User: An aspartate on one of the target's strands sets a negative charge right beside an isoleucine and a leucine. The protein is a putative pterin-4-alpha-carbinolamine dehydratase from Neptunomonas, or possibly one domain of it.

The target sequence is: MSLEQKTCEACRADAPRVEGDALLHYLEQVSQWTLIDESTEAKISRVYTFADFATAWSFVDKVAALAEAEDHHPKLILEWGKVEVCWWTHKITGLHQNDFICAAKTDRIFAQSTDTES

The starting nanobody is: EVQLVESGGGLVQAGGSLRLSCVASGIPISDLLLAWYRQPPGNERDWVATIFRTFIYLADSVKGRFTVSRDNAKNTLYLQMNSLEPEDTATYYCWDFNNKIWGQGTLVTVSS

Modelled complex:
């Protein structure tokens, strides 16, 4: 089952972080996402580009709806023609499988919004 | 043309230490996701360690014996191997996840 077909699960505070070899395997499945370190927390981030503010905003709305449906919420930075999406899990101060599931679904939203809405 | 060149391998007695180096050219390593793998003779490559900025991950089989670090000024990734065992005998490779590039490997032989 590919990541985008999975559903986020409730994350317990004692859940193990995605680290080491597992981290590399997940990153390969969301290859356009970048591992980043913010405030000593491992996170994954991708910047998407758009023609204008309105289309970027529409994408943000769709990602927000995904976040509500999965009960897992990202950092979103909306700029003119640009959205940065950042997934991580506060409860474990790092990365959980949920972050990679949501990254894959975010990629699917972007692909659909650029190709199938014409 | 990003390249990774490992060095520091050799023959060492059990209980000894070695430090492997992986020198990168063509790209700064400071923000790269880098890993060490090893391939024992006749076997598949096994993950050993991953480093990203301040985050360091080690395989259970090497925890407490190996450490990983880097020197951004020398553009070099290190693997410090202590308390070596014959099971550590392998060709050690560095891996740049961002550019999908392997080094050529450096052979470590641990004799009993």
């Amino acid at each position: 089952m590919s990541l985008e077909q999975k559903t986020c699960e409730a994350c317990r505070a004692d859940a193990p972080r995605v680290e080491g070899d597992a981290l590399l395997h997940y990153l390969e499945q969301v290859s356009q996402w970048t591992l980043i370190d913010e405030s000593t927390e491992a996170k994954i981030s991708r910047v998407y580009t758009f023609a204008d503010f309105a289309t970027a905003w529409s994408f943000v709305d769709k990602v927000a709806a995904l976040a509500e449906a999965e009960d897992h919420h990202p950092k979103l930075i909306l700029e003119w023609g640009k959205v940065e999406v950042c997934w991580w899990t506060h409860k474990i101060t790092g990365l959980h499988q949920n972050d990679f599931i949501c990254a894959a679904k975010t990629d699917r939203i972007f692909a659909q919004s650029t190709d199938t809405e014409s | 043309e990003v390249q990774l060149v490992e060095s520091g391998g050799g023959l060492v007695q059990a209980g000894g230490s070695l430090r492997l180096s992986c020198v990168a050219s063509g790209i700064p390593i400071s923000d790269l996701l880098l890993a060490w793998y090893r391939q024992p003779p006749g076997n598949e490559r096994d993950w050993v360690a991953t480093i990203f900025r301040t985050f360091i991950y080690l395989a259970d089989s090497v925890k407490g014996r190996f450490t990983v670090s880097r020197d951004n000024a020398k553009n070099t990734l290190y693997l410090q191997m202590n308390s070596l065992e014959p099971e550590d005998t392998a060709t050690y490779y560095c891996w740049d996840f961002n550019n999908k590039i392997w080094g050529q490997g450096t052979l470590v032989t641990v004799s009993s």

How should I read the comparisons?

Expert: Structures and outcomes alike are computed rather than measured, with each effect inferred by comparing predicted interfaces. Numbering runs sequentially along each chain, without an antibody scheme. Substitutions are always in the nanobody, and each variant is compared with the working design, the best so far. That begins as the starting sequence, which has no reliable modelled placement on the target.

User: What does R53Q do in CDR2?

Expert: Predicted affinity falls. Glutamine removes a positive charge, but neither version docks convincingly, so no contacts explain the drop. The starting sequence stays.

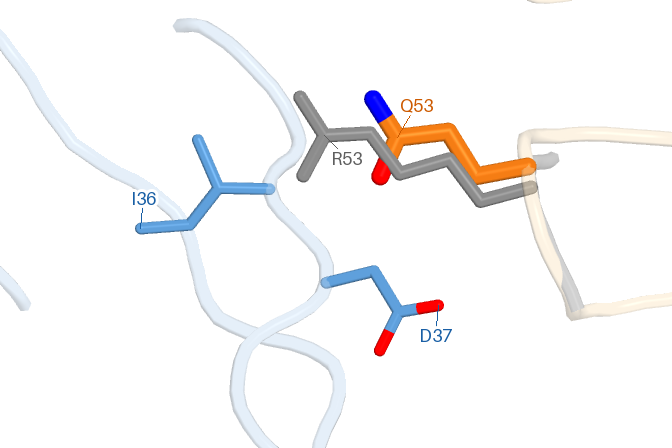
R53Q near target Ile36 and Asp37, with the old side chain gray, the new one orange and target residues blue. Dashes in these pictures mark polar contacts in a single prediction; only those that persist from model to model count as bonds in the text.

User: What about L33G in CDR1 with F55L in CDR2?

Expert: Predicted binding is weaker, and the pair is set aside. Both substitutions shrink hydrophobic side chains, and glycine also loosens the backbone. With the placement still uncertain, neither can be tied to a contact.

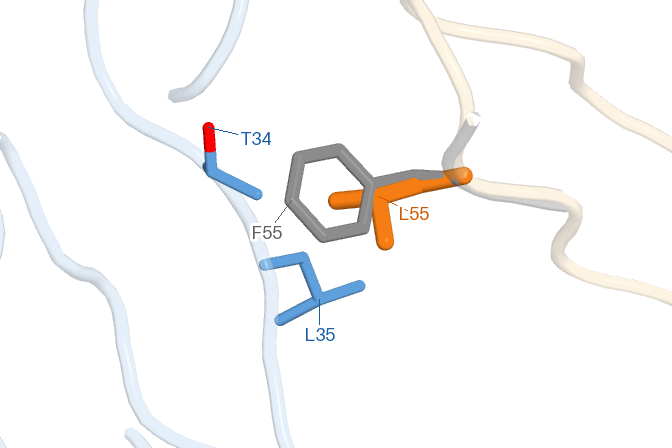
F55L near target Thr34 and Leu35, with the old binder laid onto the new pose.

User: And F52V, in CDR2?

Expert: It lowers predicted affinity and is not kept. A small branched side chain replaces an aromatic ring, but there is no dependable interface in which to read the effect.

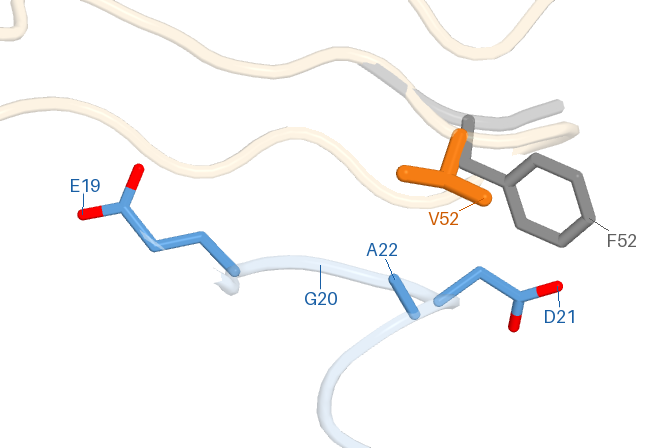
F52V near target Glu19, Gly20, Asp21 and Ala22, with the old binder laid onto the new pose.

User: How does T50V fare in the same loop?

Expert: Predicted binding is weaker. Valine keeps threonine's shape while trading a hydroxyl for a methyl group. The docking remains unresolved, leaving the loss unexplained and the starting sequence in place.

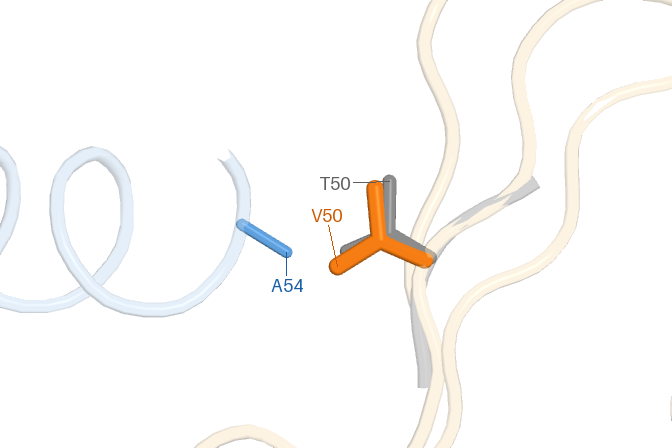
T50V near target Ala54, with the old binder laid onto the new pose.

User: What happens with F55L alone?

Expert: Predicted affinity rises sharply, and this becomes the working design. The nanobody now has a well-defined placement. Its Leu55 rests against target Leu35, Asp37, Thr40 and Ala42, and makes a backbone hydrogen bond to Asp37. Leucine probably fits this spot along the strand better than a broad, rigid ring does. The result also suggests that L33G was the liability in the earlier pair.

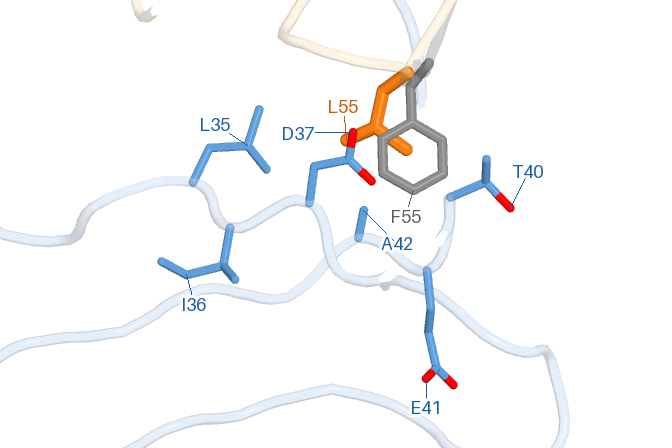
F55L among target Leu35, Ile36, Asp37, Thr40, Glu41 and Ala42.

User: What does F52D do to that design?

Expert: Predicted binding is much weaker, so Phe52 stays. Its ring lies across target Leu35, Ile36 and Asp37. Aspartate keeps only the Leu35 contact and brings a negative charge close to Asp37. Elsewhere, nanobody Leu33 loses target Leu35, and nanobody Leu55 loses both Leu35 and Thr40. Repulsion and reduced hydrophobic cover plausibly unsettle the whole patch.

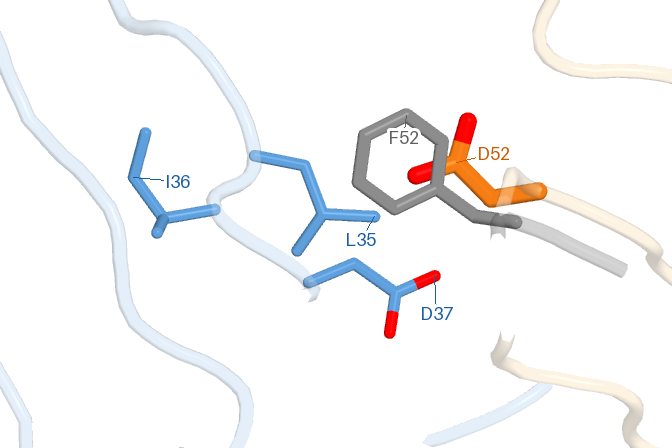
F52D beside target Leu35, Ile36 and Asp37.

User: How about L33F with F52W?

Expert: Predicted affinity drops steeply, and the pair is discarded. In the working design, Leu33 touches target Leu24 and Leu35, while Phe52 also leans on Leu35. The variant has no reliable placement. Two larger side chains may crowd the same target leucine, though either could be responsible.

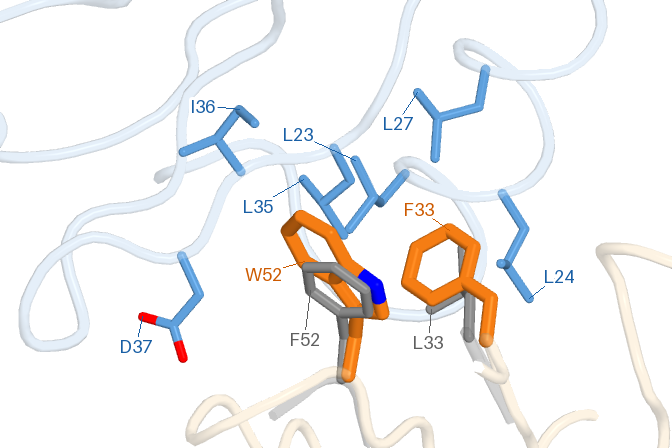
L33F and F52W near target Leu24, Leu35, Ile36 and Asp37, with the variant laid onto the earlier design's pose.

User: And R53Y together with F97M in CDR3?

Expert: The pair makes predicted binding far weaker and is not adopted. Nanobody Arg53 sits against target Asp37, and Phe97 covers Leu24, Leu27 and Glu28 on the target's helix. After the substitutions, the docking becomes uncertain. Flexible methionine may cover those leucines less well than a ring, but its effect cannot be separated from the tyrosine's.

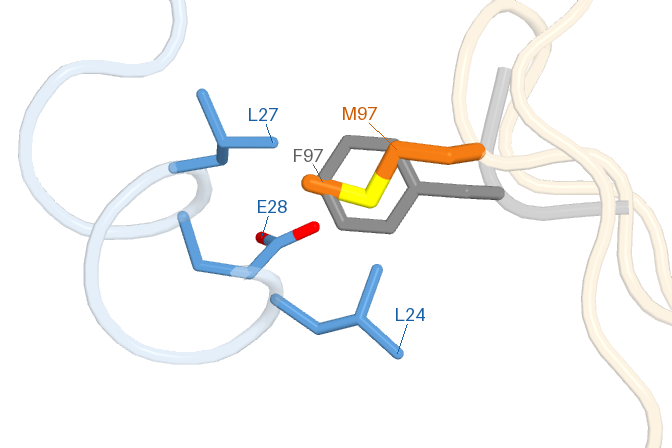
F97M beside target Leu24, Leu27 and Glu28.

User: What comes of T50K with L55Y?

Expert: There is a large fall in predicted affinity, so the working design stands. Nanobody Thr50 only grazes target Gly20 and Leu24, whereas Leu55 is nestled against the strand. The variant loses its defined placement. Lysine puts a long, charged chain by a nonpolar patch, and tyrosine returns a ring to position 55. Either could disrupt the fit.

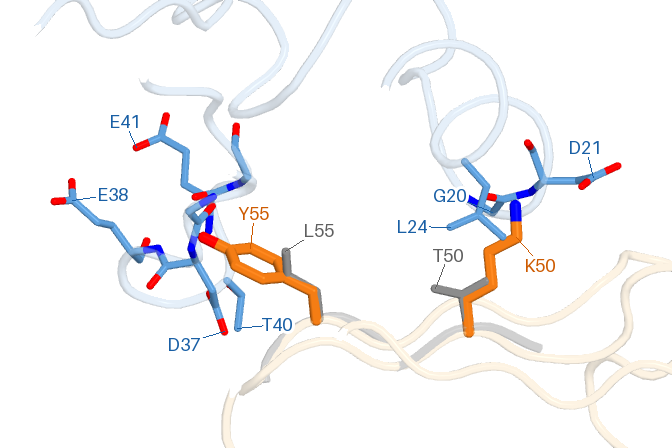
T50K and L55Y near target Gly20, Leu24, Asp37, Thr40 and Ala42, with the variant laid onto the earlier design's pose.

User: What about L55P with F97Y?

Expert: Predicted binding is much weaker, and neither is kept. Leu55's contacts around target Asp37 and Phe97's on the helix give way to an unresolved interface. Proline restricts the backbone and lacks an amide hydrogen, which could disturb the hydrogen bond to Asp37. Tyrosine adds a hydroxyl near the target's leucines. Their separate costs are unknown.

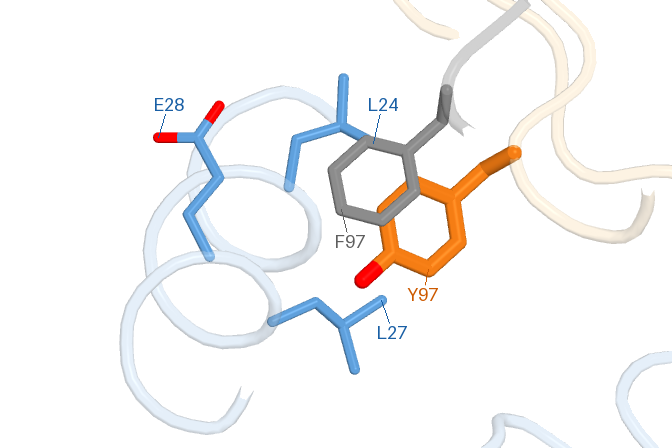
F97Y beside target Leu24, Leu27 and Glu28.

User: What does R53Q do with Leu55 present?

Expert: Predicted affinity rises, and Gln53 joins the working design. Arginine and glutamine both rest against target Asp37, so the contacts don't explain the gain. A positive charge beside this aspartate appears unnecessary. The same substitution lowered predicted affinity in the starting sequence, so a result obtained without a settled interface may not carry over.

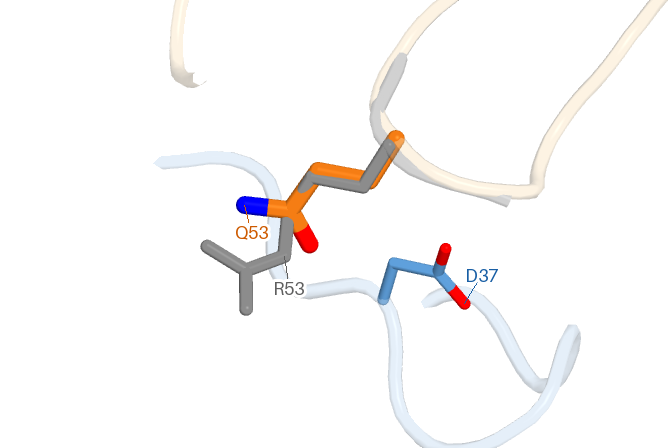
R53Q beside target Asp37.

User: How does T54Y with L55Y compare?

Expert: Predicted affinity falls a long way, and the pair is dropped. Nanobody Thr54 hydrogen-bonds to target Asp37 through both backbone and side chain, with Leu55 packed alongside. With two tyrosines, no convincing placement remains. The rings may be too bulky for this stretch of CDR2, although the blame cannot be divided.

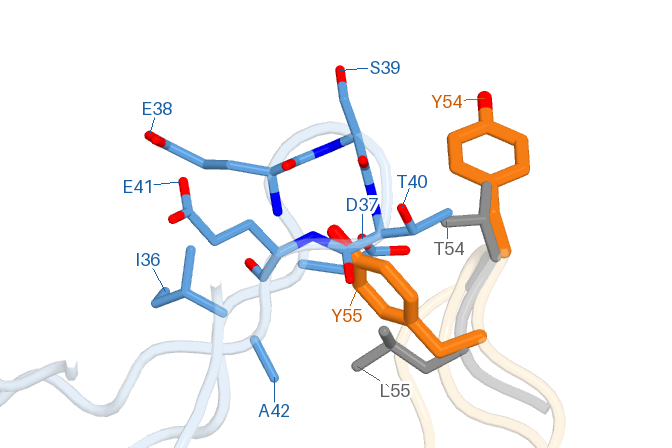
T54Y and L55Y near target Asp37, Thr40 and Ala42, with the variant laid onto the earlier design's pose.

User: And Y57E, further along CDR2?

Expert: It leaves predicted binding far weaker, so Tyr57 stays. The tyrosine lies against target Glu19, Gly20 and Leu23. Glutamate still reaches the first two but loses Leu23 and places like charge near Glu19. Nanobody Leu55 also loses touch with target Leu35. As at position 52, an acid in place of a ring probably costs packing and adds repulsion.

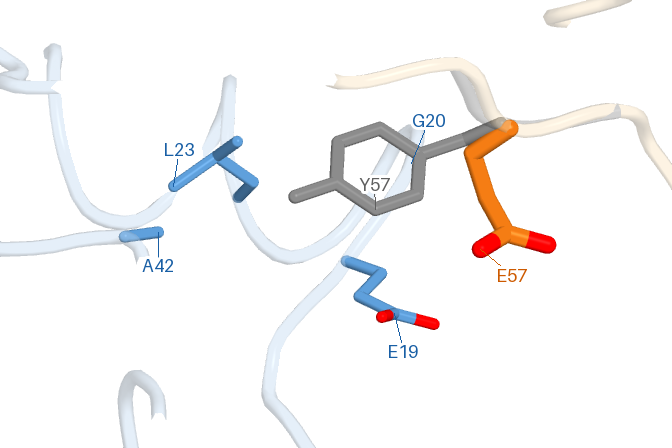
Y57E near target Glu19, Gly20, Leu23 and Ala42.

User: What is the effect of L55R?

Expert: Predicted affinity drops sharply, and Leu55 is retained. Its packing against target Leu35, Asp37, Thr40 and Ala42 is replaced by an uncertain docking. Although arginine complements the charge of Asp37, this spot seems to need a compact hydrophobic side chain.

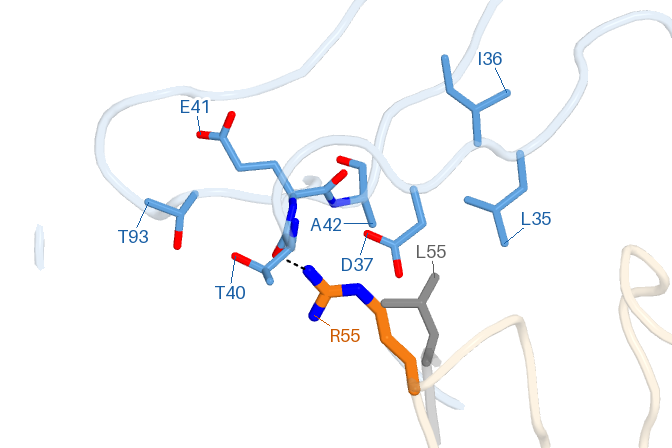
L55R near target Leu35, Asp37, Thr40 and Ala42.

User: What about T54G with Y57F?

Expert: Predicted binding is much weaker, and the working design is unchanged. Gly54 keeps the backbone hydrogen bond to target Asp37 but loses the one from threonine's side chain. Phe57 touches Glu19, Gly20 and Leu23 just as tyrosine does. That points toward position 54, through the missing bond or a looser loop, but the loss of tyrosine's hydroxyl may also contribute.

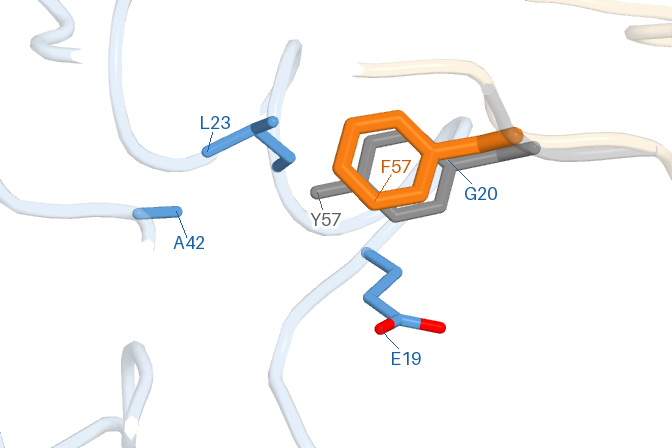
Y57F near target Glu19, Gly20, Leu23 and Ala42.

User: How does F52L with Y57E fare?

Expert: Predicted affinity falls heavily, and the pair is not carried forward. It removes the nanobody's ring on target Leu35, Ile36 and Asp37 and its ring on Glu19, Gly20 and Leu23, leaving no dependable placement. Y57E is already very costly alone, so this says little about leucine at 52.

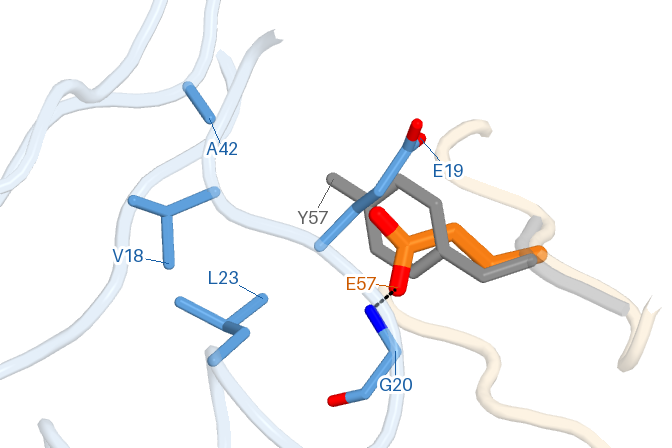
Y57E near target Val18, Glu19, Gly20, Leu23 and Ala42.

User: And L55F with Y57K?

Expert: Predicted binding is far weaker, so both are left out. The contacts of Leu55 with the target's strand and of Tyr57 around its Gly20 dissolve into an uncertain docking. Phenylalanine reverses the substitution that first settled the interface, which could be explanation enough. Whether lysine at 57 suits target Glu19 remains open.

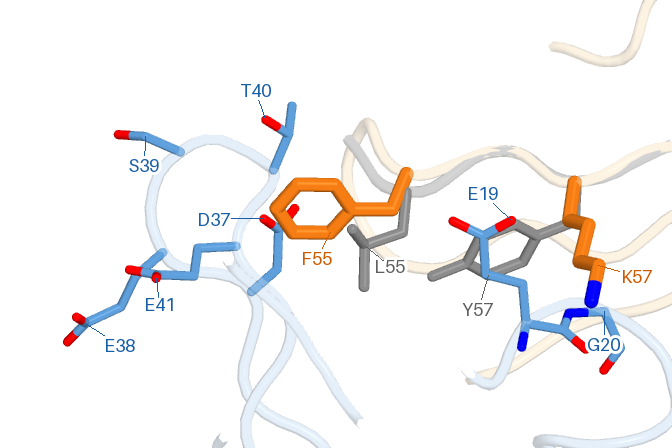
L55F and Y57K near target Glu19, Gly20, Asp37 and Thr40, with the variant laid onto the earlier design's pose.

User: What do L33I and T50V do together?

Expert: Predicted binding is stronger, and both enter the working design. Nanobody Ile33 keeps the contact with target Leu35 but gives up Leu24. Val50 now sits against Gly20 and Leu24, which threonine only brushed. A methyl group plausibly suits that nonpolar patch better than a hydroxyl. Neither substitution can take sole credit, since T50V appears alone only in the undocked starting sequence, where predicted affinity falls.

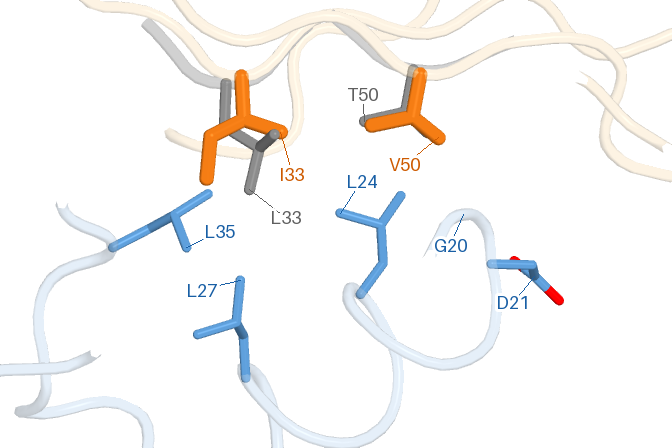
L33I and T50V near target Gly20, Asp21, Leu24, Leu27 and Leu35.

User: What does F97L do?

Expert: Predicted affinity falls sharply, so Phe97 stays. Leucine touches the same target residues, Leu24, Leu27 and Glu28, so the contacts alone don't account for the loss. The broader ring may cover the helix more fully.

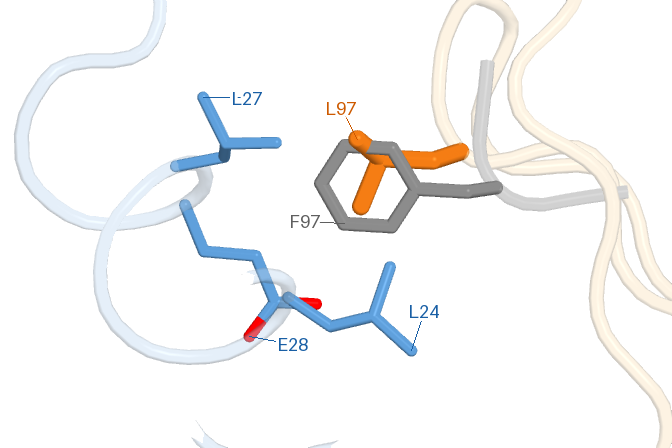
F97L beside target Leu24, Leu27 and Glu28.

User: Which design comes out best overall?

Expert: It is the one carrying L33I, T50V, R53Q and F55L. Its modelled interface is well defined, and its predicted binding is far stronger than the starting nanobody's.

Its sequence is: EVQLVESGGGLVQAGGSLRLSCVASGIPISDLILAWYRQPPGNERDWVAVIFQTLIYLADSVKGRFTVSRDNAKNTLYLQMNSLEPEDTATYYCWDFNNKIWGQGTLVTVSS

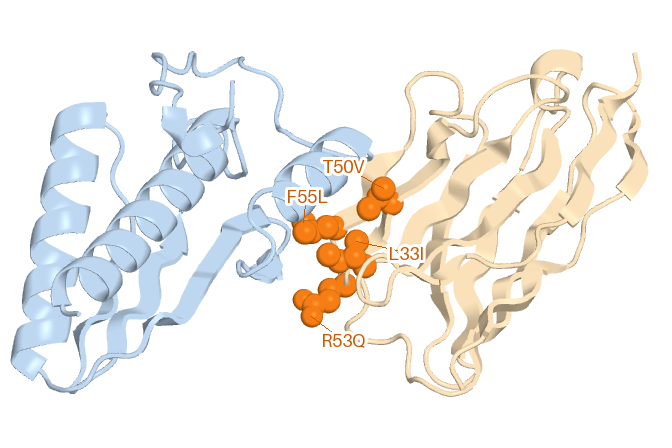
The final complex, with the target pale blue, the binder pale orange and side chains that differ from the start shown as orange spheres.

User: So what does this target want from a binder?

Expert: The predictions favor a CDR2 fitted closely against the target's strand from Leu35 to Asp37. On the nanobody, that means compact, hydrophobic leucine at 55, a phenylalanine ring at 52, and neutral glutamine over arginine at 53. Thr54 supplies hydrogen bonds to target Asp37, though its contribution is never isolated.

Along the target's helix and the loop before it, they favor the nanobody's aromatic Tyr57 against Glu19, Gly20 and Leu23, and its Phe97 against Leu24, Leu27 and Glu28. Ile33 and Val50 are favored as a pair, covering target Leu35, Gly20 and Leu24 with branched nonpolar side chains. In the framework, Trp47 rests on target Gly20 and Asp21, and Tyr37 hydrogen-bonds to Asp21, but neither is varied.

The predictions argue against acids at nanobody positions 52 and 57, phenylalanine or arginine at 55, and leucine in place of the ring at 97. Although the site is rich in acidic residues, no variant that adds positive charge improves predicted binding. What the predictions favor is well-fitted hydrophobic packing, with neutral hydrogen-bonding groups facing the target's aspartates.